Engineer: A phenylalanine on one of the target's helices lies at the centre of the site, touched from different directions by our 85-residue minibinder. The target is an RNA methyltransferase from Chloroflexota.

Target sequence: MADITSTSNPRVKQARKLQRKRHRDESGLCLLEGARLIEDAWRAGAVFDSVYVVANAADAGTWATLIGDMRARGVAVFTVTGAVLSAMTETVTPQGIAALVKIPDLVSSPTPHLILVLDRVRDPGNAGTLLRSAAAAGVDLVIFGPETVDPFNDKVLRAAMGAHFRIPLCVCADWADVAARLGERPVYVAEASAALRYDEARWDRPCALVVGGEAAGPGDEAIRHGAPIAIPMHGQTESLNAAVAGSVILFEAARQRRQATSPPH

Starting binder: GRRRGDDDDDDEIRALIEEFLKNSPLFQKMKEATEFPERFELLISIFNEFFAKELKGKSPEKQKRIRRVAYDVLIDILEDFVANN

A model of the two together, with the target as the first chain:
């Protein structure tokens, strides 16, 4: 028999509230759905409030080990019905496990080398992909700038595949706040057309990359603050997706940073 | 919210991309390239060929899904190259 069988249970109501930013801000919690995302968050050291698993999934393979480890660390684990899990996650066919976790407060370096700024990035898939790429590229801070989707939106969490728990991020409501965090570092703005190629820019020293949204690109304040860079697109009839463009630039930046720290022969 | 079957559709698209890559002469050339800008340029050429073949006749929603999955694969390939070089 499951521990929670009613969709009216207070824990179900709490979880549903986390779909809204106001409730995430008030509680300091976010909702994770699915075993892969939850396992990645656990391995990254996320602080779990509670875990909800359908009874038959609790006994499945590596989930049994994961849940056992969580219980051993004192995490509250509840078995639930499928109907309860669907109500908690507001999905038709949930992946059998959900968790409430603390929104991370990862400490950024006082002297970050590479900062990524998302400016006017409203599409949660693009934001999540950029955050995932930033983590893989060793970005030291990601700024969710003006008119950008909330980083703990459920679609961003799914697309970023655990990156929220691996690298520092912050939210800035306006460009003045972004600029204060950027300081005097060189800032590059990804644009469709620019004379400077992304691979000709200097990524081996403190700097920042700004990636704008699909529709309007980055805002005027970002464009005035930084220097435009482009990915050469000869033979292309269509612009790169902003997440792809940002990811490609971040991987070039990571390559240059690796070369700068590697001893020469 | 997530709709039923979304992961299954993405898996089908991924399998289609992987088969296309396996059969592309440019993919073999891309794997032999040692410089990141060259690898990216070859890879984007391959994906443009894939899009020319697979997007025609699809709904705007299906086209958007195909592009998203394809770009996820492209990013995975480039990330792996950077991690190993």
């Amino acid at each position: 028999m499951a521990d929670i069988t009613s969709t009216s249970n207070p824990r179900v109501k709490q979880a549903r509230k986390l779909q809204r930013k106001r409730h995430r801000d008030e509680s300091g919690l976010c909702l994770l759905e699915g075993a892969r995302l939850i396992e990645d968050a656990w391995r990254a050291g996320a602080v779990f409030d509670s875990v909800y698993v359908v009874a038959n999934a609790a006994d499945a393979g590596t989930w049994a080990t994961l849940i056992g480890d969580m219980r051993a660390r004192g995490v509250a684990v509840f078995t639930v019905t499928g109907a309860v899990l669907s109500a908690m996650t507001e999905t038709v066919t949930p992946q059998g496990i959900a968790a409430l976790v603390k929104i991370p407060d990862l400490v950024s370096s006082p002297t970050p080398h590479l900062i990524l700024v998302l400016d006017r990035v409203r599409d949660p898939g693009n934001a999540g992909t950029l955050l995932r790429s930033a983590a893989a590229a060793g970005v030291d801070l990601v700024i969710f700038g003006p008119e950008t989707v909330d980083p703990f939106n459920d679609k961003v969490l799914r697309a970023a595949m655990g990156a929220h728990f691996r690298i520092p991020l912050c939210v800035c409501a306006d460009w003045a706040d972004v600029a204060a965090r950027l300081g005097e570092r060189p800032v590059y703005v990804a644009e469709a057309s620019a004379a400077l190629r992304y691979d000709e820019a200097r990524w081996d020293r403190p700097c920042a990359l700004v990636v704008g949204g699909e529709a309007a690109g980055p805002g005027d304040e970002a464009i005035r603050h930084g220097a435009p860079i482009a990915i050469p697109m000869h033979g292309q009839t269509e612009s790169l997706n902003a997440a792809v463009a940002g990811s490609v630039i971040l991987f070039e930046a990571a390559r240059q940073r690796r070369q700068a720290t590697s001893p020469p022969h | 919210g997530r709709r039923r079957g979304d992961d299954d559709d993405d898996d089908e698209i991924r399998a289609l991309i992987e088969e296309f890559l396996k059969n592309s002469p440019l993919f073999q050339k891309m794997k032999e390239a040692t410089e990141f800008p060259e690898r990216f340029e070859l890879l984007i050429s391959i994906f443009n060929e894939f899009f020319a073949k697979e997007l025609k006749g699809k709904s705007p929603e299906k086209q958007k899904r195909i592009r998203r999955v394809a770009y996820d694969v492209l990013i995975d390939i480039l990330e792996d190259f950077v991690a190993n070089n």

How do they fit together?

Analyst: The structures and binding effects are all computed rather than measured, and may be mistaken. That residue is target Phe251, met by Phe36 from binder helix 3 and by Ile75, Glu79 and Val82 from helix 4. Binder Phe40 rests on target Ile231 and Val248, while binder Arg67 and Asp76 form salt bridges with target Glu238 and Arg132, respectively.

Engineer: Call the best design so far the reference. What do the binder replacements p.Arg4Met and p.Ile75Val do?

Analyst: That mutant scores far below the reference. Ile75 spans target Val244, Ser247 and Phe251, whereas the shorter valine reaches only Phe251, and the pose shifts. Arg4 merely grazes the target, so lost hydrophobic packing at 75 is the likelier cause.

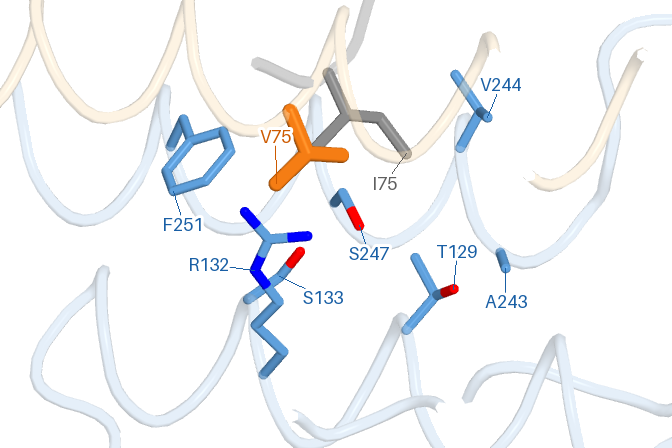
Binder p.Ile75Val near target Val244, Ser247 and Phe251, with the old side chain gray, the new one orange and target residues blue. Only one of the repeated predictions is pictured each time, with dashes for its possible hydrogen bonds; the text goes by what most predictions agree on, which may be fewer bonds.

Engineer: What about p.Pro37Ala with p.Ile44Gln, both in helix 3?

Analyst: The pair is predicted to be beneficial and is carried forward. Ala37 loosens proline's contact with target Asp199, and Gln44, like isoleucine, only brushes the target loop around Met233. Binder Phe51 gains packing against target Glu238, but binder Asn48 loses its hydrogen bond to Gln236. These contacts don't clearly explain the gain.

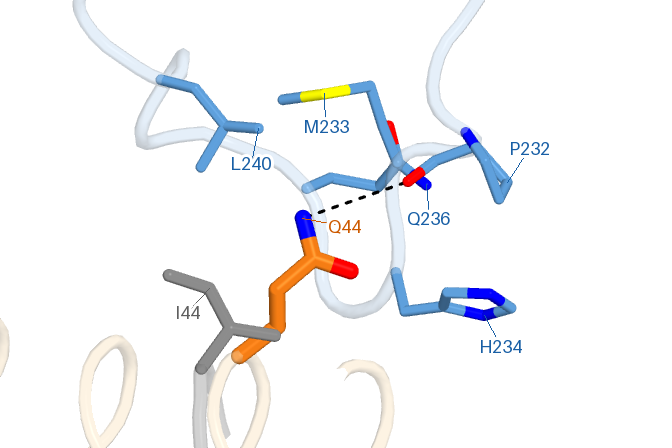
Binder p.Ile44Gln beside target Pro232, Met233 and His234.

Engineer: And p.Arg67Lys with p.Tyr71Ala, in helix 4?

Analyst: Superior by the score, so this becomes the reference. Position 67 trades its salt bridge with target Glu238 for hydrogen bonds to Gln236 and Ser239 and contact with Leu240. Ala71 also meets Leu240, where tyrosine lay against Asn241 and Val244. Binder Gln44 now hydrogen-bonds to target Thr237, and binder Phe40 reaches Met233. Together, the smaller side chains may let the target loop settle closer.

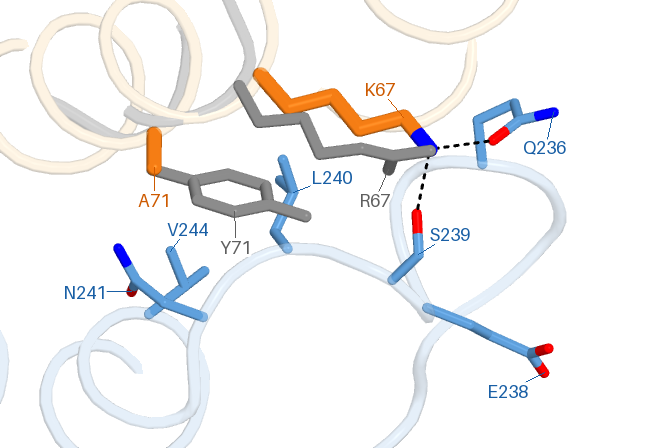
Binder p.Tyr71Ala and p.Arg67Lys with target Gln236, Glu238, Ser239 and Leu240.

Engineer: How does p.Gln44Ile fare alongside p.Asp76Glu?

Analyst: It is predicted to be strongly deleterious. Gln44's amide hydrogen-bonds to target Thr237 and the backbone of Pro232 and His234, which isoleucine's side chain cannot do. Binder Glu41 and Asn48 also lose their bonds to His234. Glu76 keeps the salt bridge to target Arg132, so suspicion falls mainly on position 44.

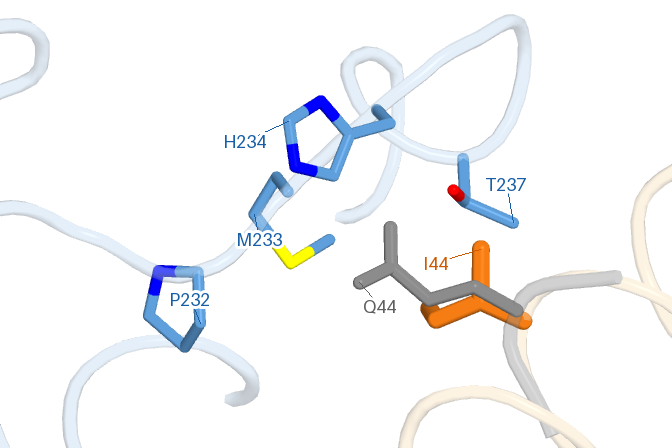
Binder p.Gln44Ile with target Pro232, Met233, His234 and Thr237.

Engineer: What happens with p.Phe36Trp and p.Gln44Arg?

Analyst: The mutant is far inferior by the score. Phe36 nestles among target Tyr198, Val248, Phe251, Glu252 and Arg255; tryptophan retains only Val248. Arg44 pairs with target Glu238 but abandons glutamine's hydrogen bonds to the loop. Either larger side chain could be a poor fit.

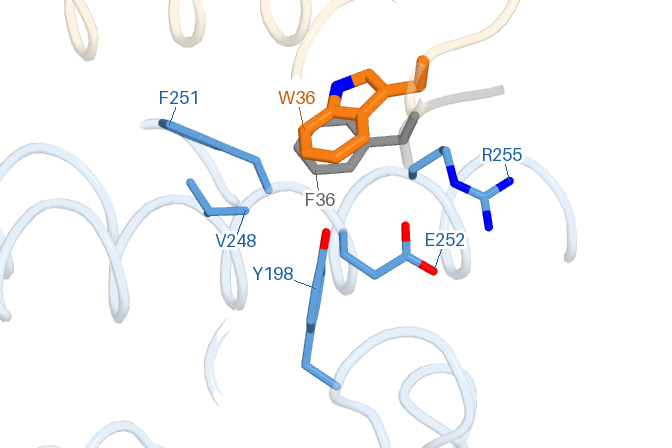
Binder p.Phe36Trp among target Tyr198, Val248, Phe251, Glu252 and Arg255.

Engineer: And p.Ile75Tyr with p.Phe81Gln?

Analyst: That scores far below the reference. Tyrosine reaches target Thr129 and Arg132 and hydrogen-bonds to Ser133, but gives up Val244. Binder Val82 also loses its backbone bond to target Arg258. Position 81 makes no lasting target contact either way. The ring at 75 may be too bulky despite its new contacts, though an effect of Gln81 on the binder's fold isn't excluded.

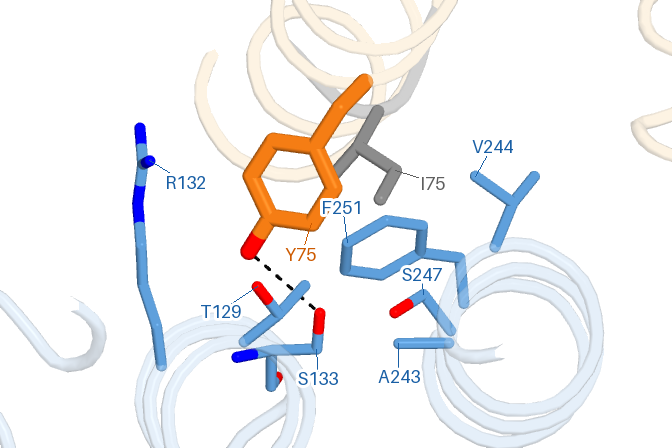
Binder p.Ile75Tyr with target Thr129, Arg132, Ser133, Val244 and Phe251.

Engineer: What of p.Asp9Glu with p.Asp72Gln?

Analyst: They are predicted to be neutral, and the reference stands. Position 9, in helix 1, stays off the interface. Position 72, in helix 4, goes from no stable contact to just skimming target Arg132.

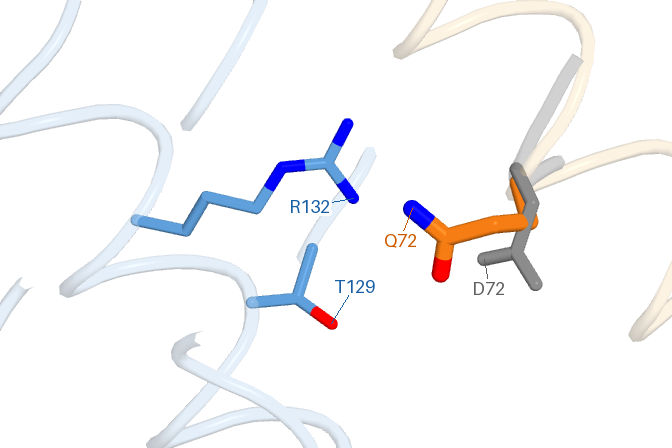
Binder p.Asp72Gln near target Thr129 and Arg132.

Engineer: Suppose p.Asp72Gln comes with p.Arg3Gly instead?

Analyst: It scores about level with the reference and isn't kept. Neither position engages the target steadily, before or after, which fits the lack of effect.

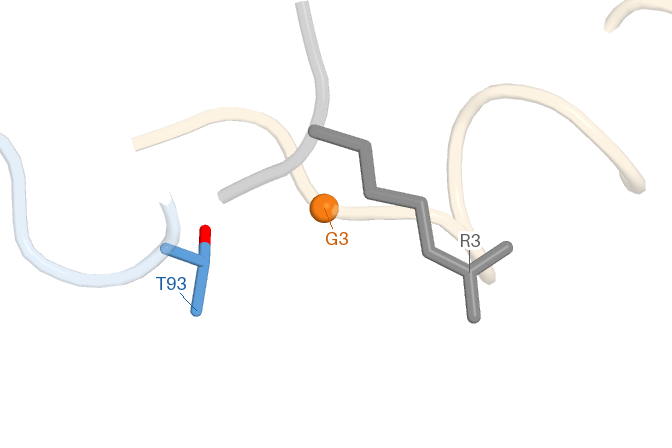
Binder p.Arg3Gly with target Thr93.

Engineer: How about p.Arg4Gly, p.Phe36Trp, p.Lys67Arg and p.Asp76Glu together?

Analyst: The set is predicted to be highly deleterious. Trp36 holds only target Phe251 and Arg255, Arg67 loses lysine's grip on the loop, and Glu76 scarcely reaches target Arg132. Binder Ile75 also slips off Phe251, while position 4 remains uninvolved. With losses so widespread, no single replacement can be blamed.

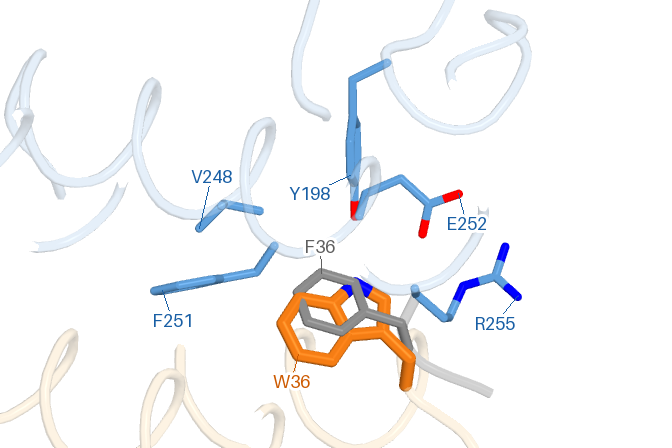
Binder p.Phe36Trp beside target Tyr198, Phe251 and Arg255.

Engineer: And p.Lys31Gln, p.Glu32Lys, p.Phe36Leu and p.Asp72Gln?

Analyst: This mutant scores above the reference and replaces it. Leu36 covers less than phenylalanine but keeps target Phe251 and Glu252, and neighbouring binder Glu35 gains a salt bridge to target Arg255. Positions 31 and 32, in helix 2, make no steady contact, nor does 72. Leucine may leave room for that charge pair, but its contribution isn't isolated.

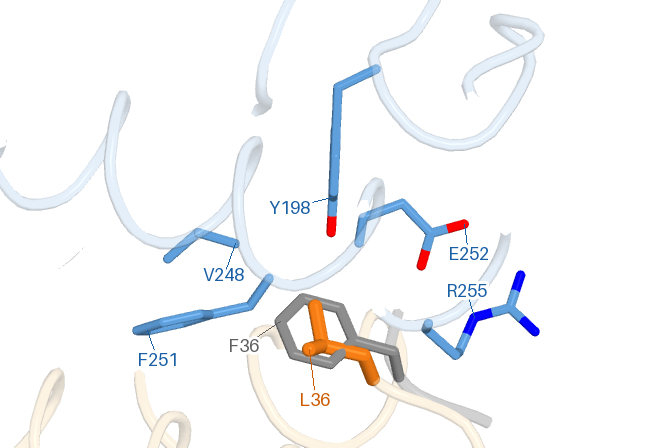
Binder p.Phe36Leu with target Phe251, Glu252 and Arg255.

Engineer: What follows from p.Glu41Lys, p.Phe47Tyr, p.Ala71Glu and p.Leu74Phe?

Analyst: A mutant greatly inferior by the score. Lys41 touches target His234 without glutamate's hydrogen bond, and position 47 remains marginal. Glu71 bonds to target Asn241 but leaves Leu240, while Phe74 presses on Leu240 and Val244, which leucine only brushed. The pose shifts, and binder Phe40, Gln44 and Glu35 lose contacts. Added bulk may be pushing the binder out of place.

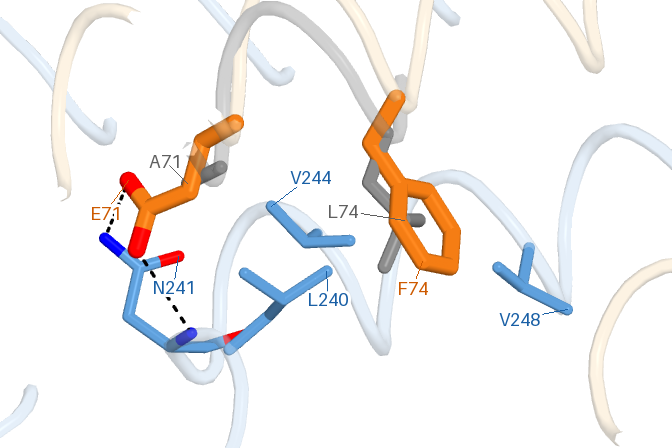
Binder p.Ala71Glu and p.Leu74Phe with target Leu240, Asn241, Val244 and Val248.

Engineer: Consider p.Arg2Leu, p.Arg4Ile, p.Leu36Ala and p.Ala37Arg.

Analyst: Those are predicted to be deleterious. Ala36 loses target Phe251, probably because it is too short, and binder Glu35 loses its salt bridge. Arg37 pairs with target Asp199, where alanine simply packed, but also approaches the like-charged Arg197. Positions 2 and 4 let go of target Arg158 and Thr93.

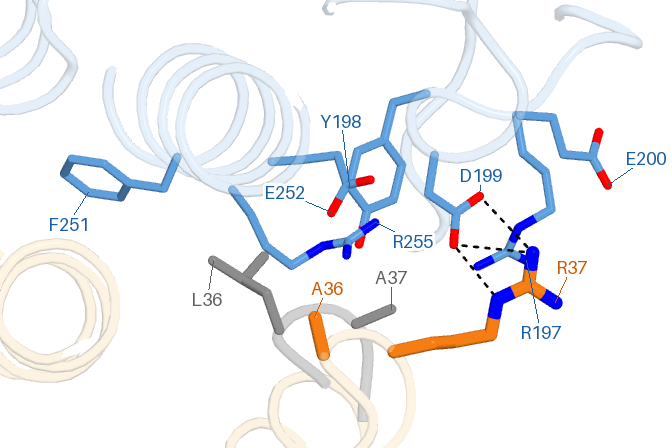
Binder p.Leu36Ala and p.Ala37Arg with target Arg197, Asp199, Phe251 and Glu252.

Engineer: What about p.Arg2Asn with p.Phe51Arg?

Analyst: It scores far below the reference. Asn2 leaves target Arg158, removing a possible repulsion, and grazes Val92. In helix 3, Phe51 lies against target Gln236 and Leu240, but arginine finds no stable partner, and binder Phe40 and Gln44 lose loop contacts too. I infer that the ring helps seat this helix against the loop.

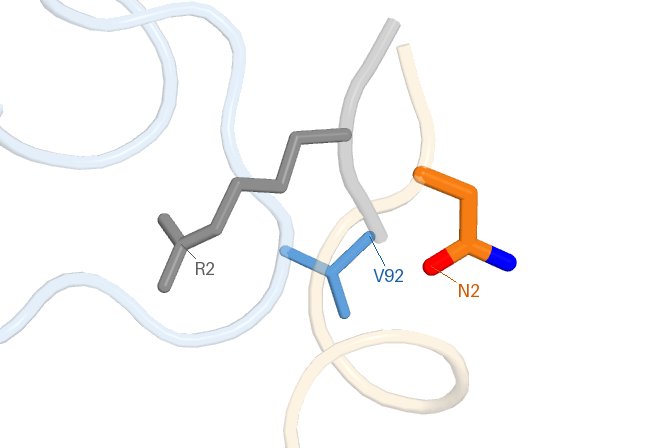
Binder p.Arg2Asn near target Val92, with the old binder laid onto the new pose.

Engineer: And p.Lys67His with p.Asn85Ile?

Analyst: The prediction is neutral, so neither is kept. His67 rests on target Ser239 without lysine's hydrogen bonds. At the binder's end, Ile85 contacts target Arg255, whereas asparagine skimmed Arg258. Either lysine's bonds are dispensable or the new packing offsets their loss.

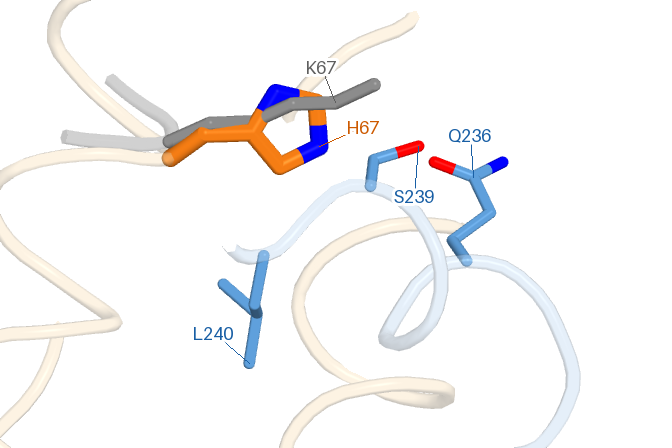
Binder p.Lys67His with target Gln236, Ser239 and Leu240.

Engineer: How do p.Arg4Trp and p.Glu41Val compare?

Analyst: They are inferior by the score. Position 4 loses only a faint contact with target Thr93. Valine cannot reproduce Glu41's hydrogen bond to target His234, which seems the likelier cost, even though binder Gln44 gains packing there.

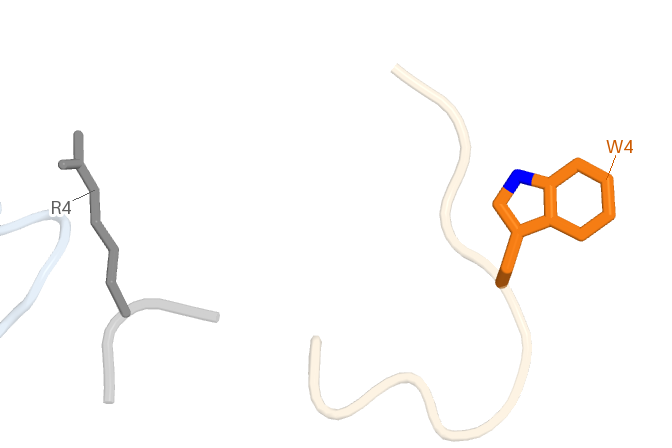
Binder p.Arg4Trp, with the old binder laid onto the new pose and no target residue close enough to draw.

Engineer: What do p.Leu36Met, p.Phe51Val, p.Ile75Leu and p.Val82Glu give?

Analyst: A strongly deleterious prediction, with no reliable placement of the binder. In the reference, Leu36, Ile75 and Val82 surround target Phe251, and Phe51 supports the loop. Reshaping all that hydrophobic packing while adding a charge may be too much, but there are no trustworthy new contacts to interpret.

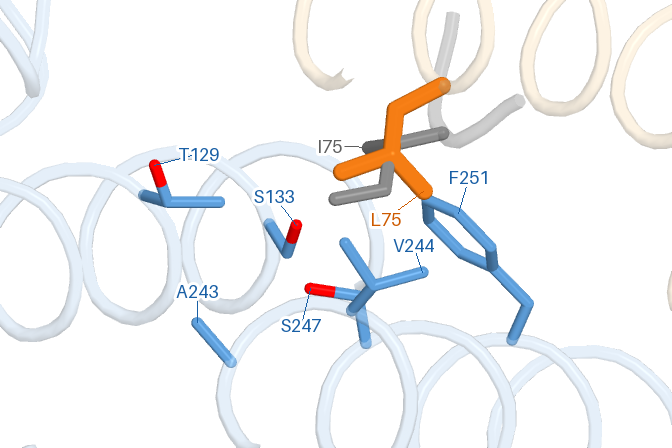
Binder p.Ile75Leu with target Val244, Ser247 and Phe251.

Engineer: And p.Phe40Tyr with p.Glu79Phe?

Analyst: The mutant scores far below the reference. Tyr40 gains a hydrogen bond to the backbone of target Pro232 but loses Met233. Phe79 preserves packing against target Ala136 and Phe251 but forfeits the salt bridge to Arg132, and binder Glu35 loses its bridge as well. Either the added hydroxyl or the missing charge could be responsible.

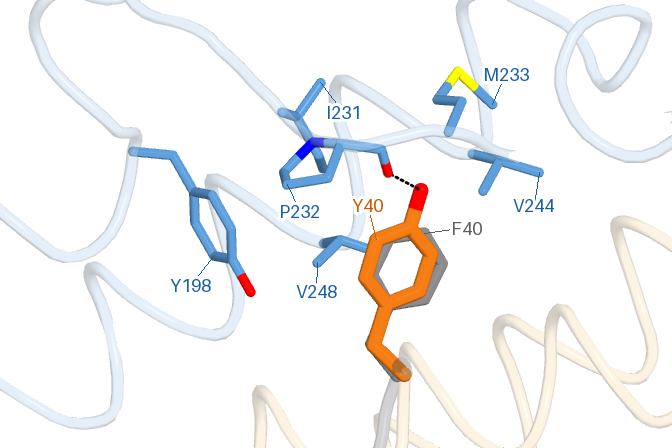
Binder p.Phe40Tyr with target Ile231, Pro232, Met233 and Val248.

Engineer: Which design comes out best overall?

Analyst: The one carrying p.Lys31Gln, p.Glu32Lys, p.Phe36Leu, p.Pro37Ala, p.Ile44Gln, p.Arg67Lys, p.Tyr71Ala and p.Asp72Gln. It scores far above the start, and its interface is predicted with confidence.

Final binder: GRRRGDDDDDDEIRALIEEFLKNSPLFQKMQKATELAERFELLQSIFNEFFAKELKGKSPEKQKRIKRVAAQVLIDILEDFVANN

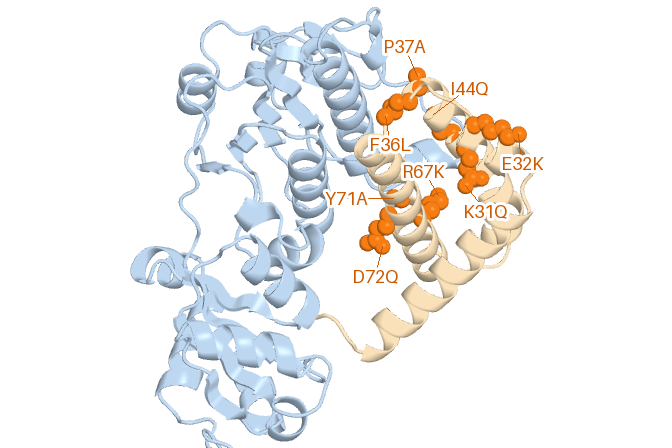
The final complex, with the target pale blue, the binder pale orange and side chains that differ from the start as orange spheres.

Engineer: So what does this target want from a binder?

Analyst: The predictions favor closely fitted hydrophobic side chains around target Phe251 and Val248: binder Leu36, Phe40, Ile75, Leu78 and Val82. Size appears to matter, with leucine or phenylalanine suiting position 36 and isoleucine suiting 75.

Along the target loop from Pro232 to Asn241, they favor hydrogen-bonding groups from binder Glu41, Gln44 and Asn48, supported by Phe51 and a small residue at 71. Lysine suits 67, and histidine appears tolerable. At the rim, acidic binder residues answer the target's arginines: Asp76 and Glu79 pair with Arg132, and Glu35 with Arg255.

They disfavor mutants with tryptophan or alanine at 36, valine or tyrosine at 75, isoleucine or arginine at 44, or a new charge at 51, 71 or 82. Those replacements all come in combinations, so each warning is an inference. Across the mutants, a new hydrogen bond or salt bridge seldom makes up for disturbing the modelled fit around it.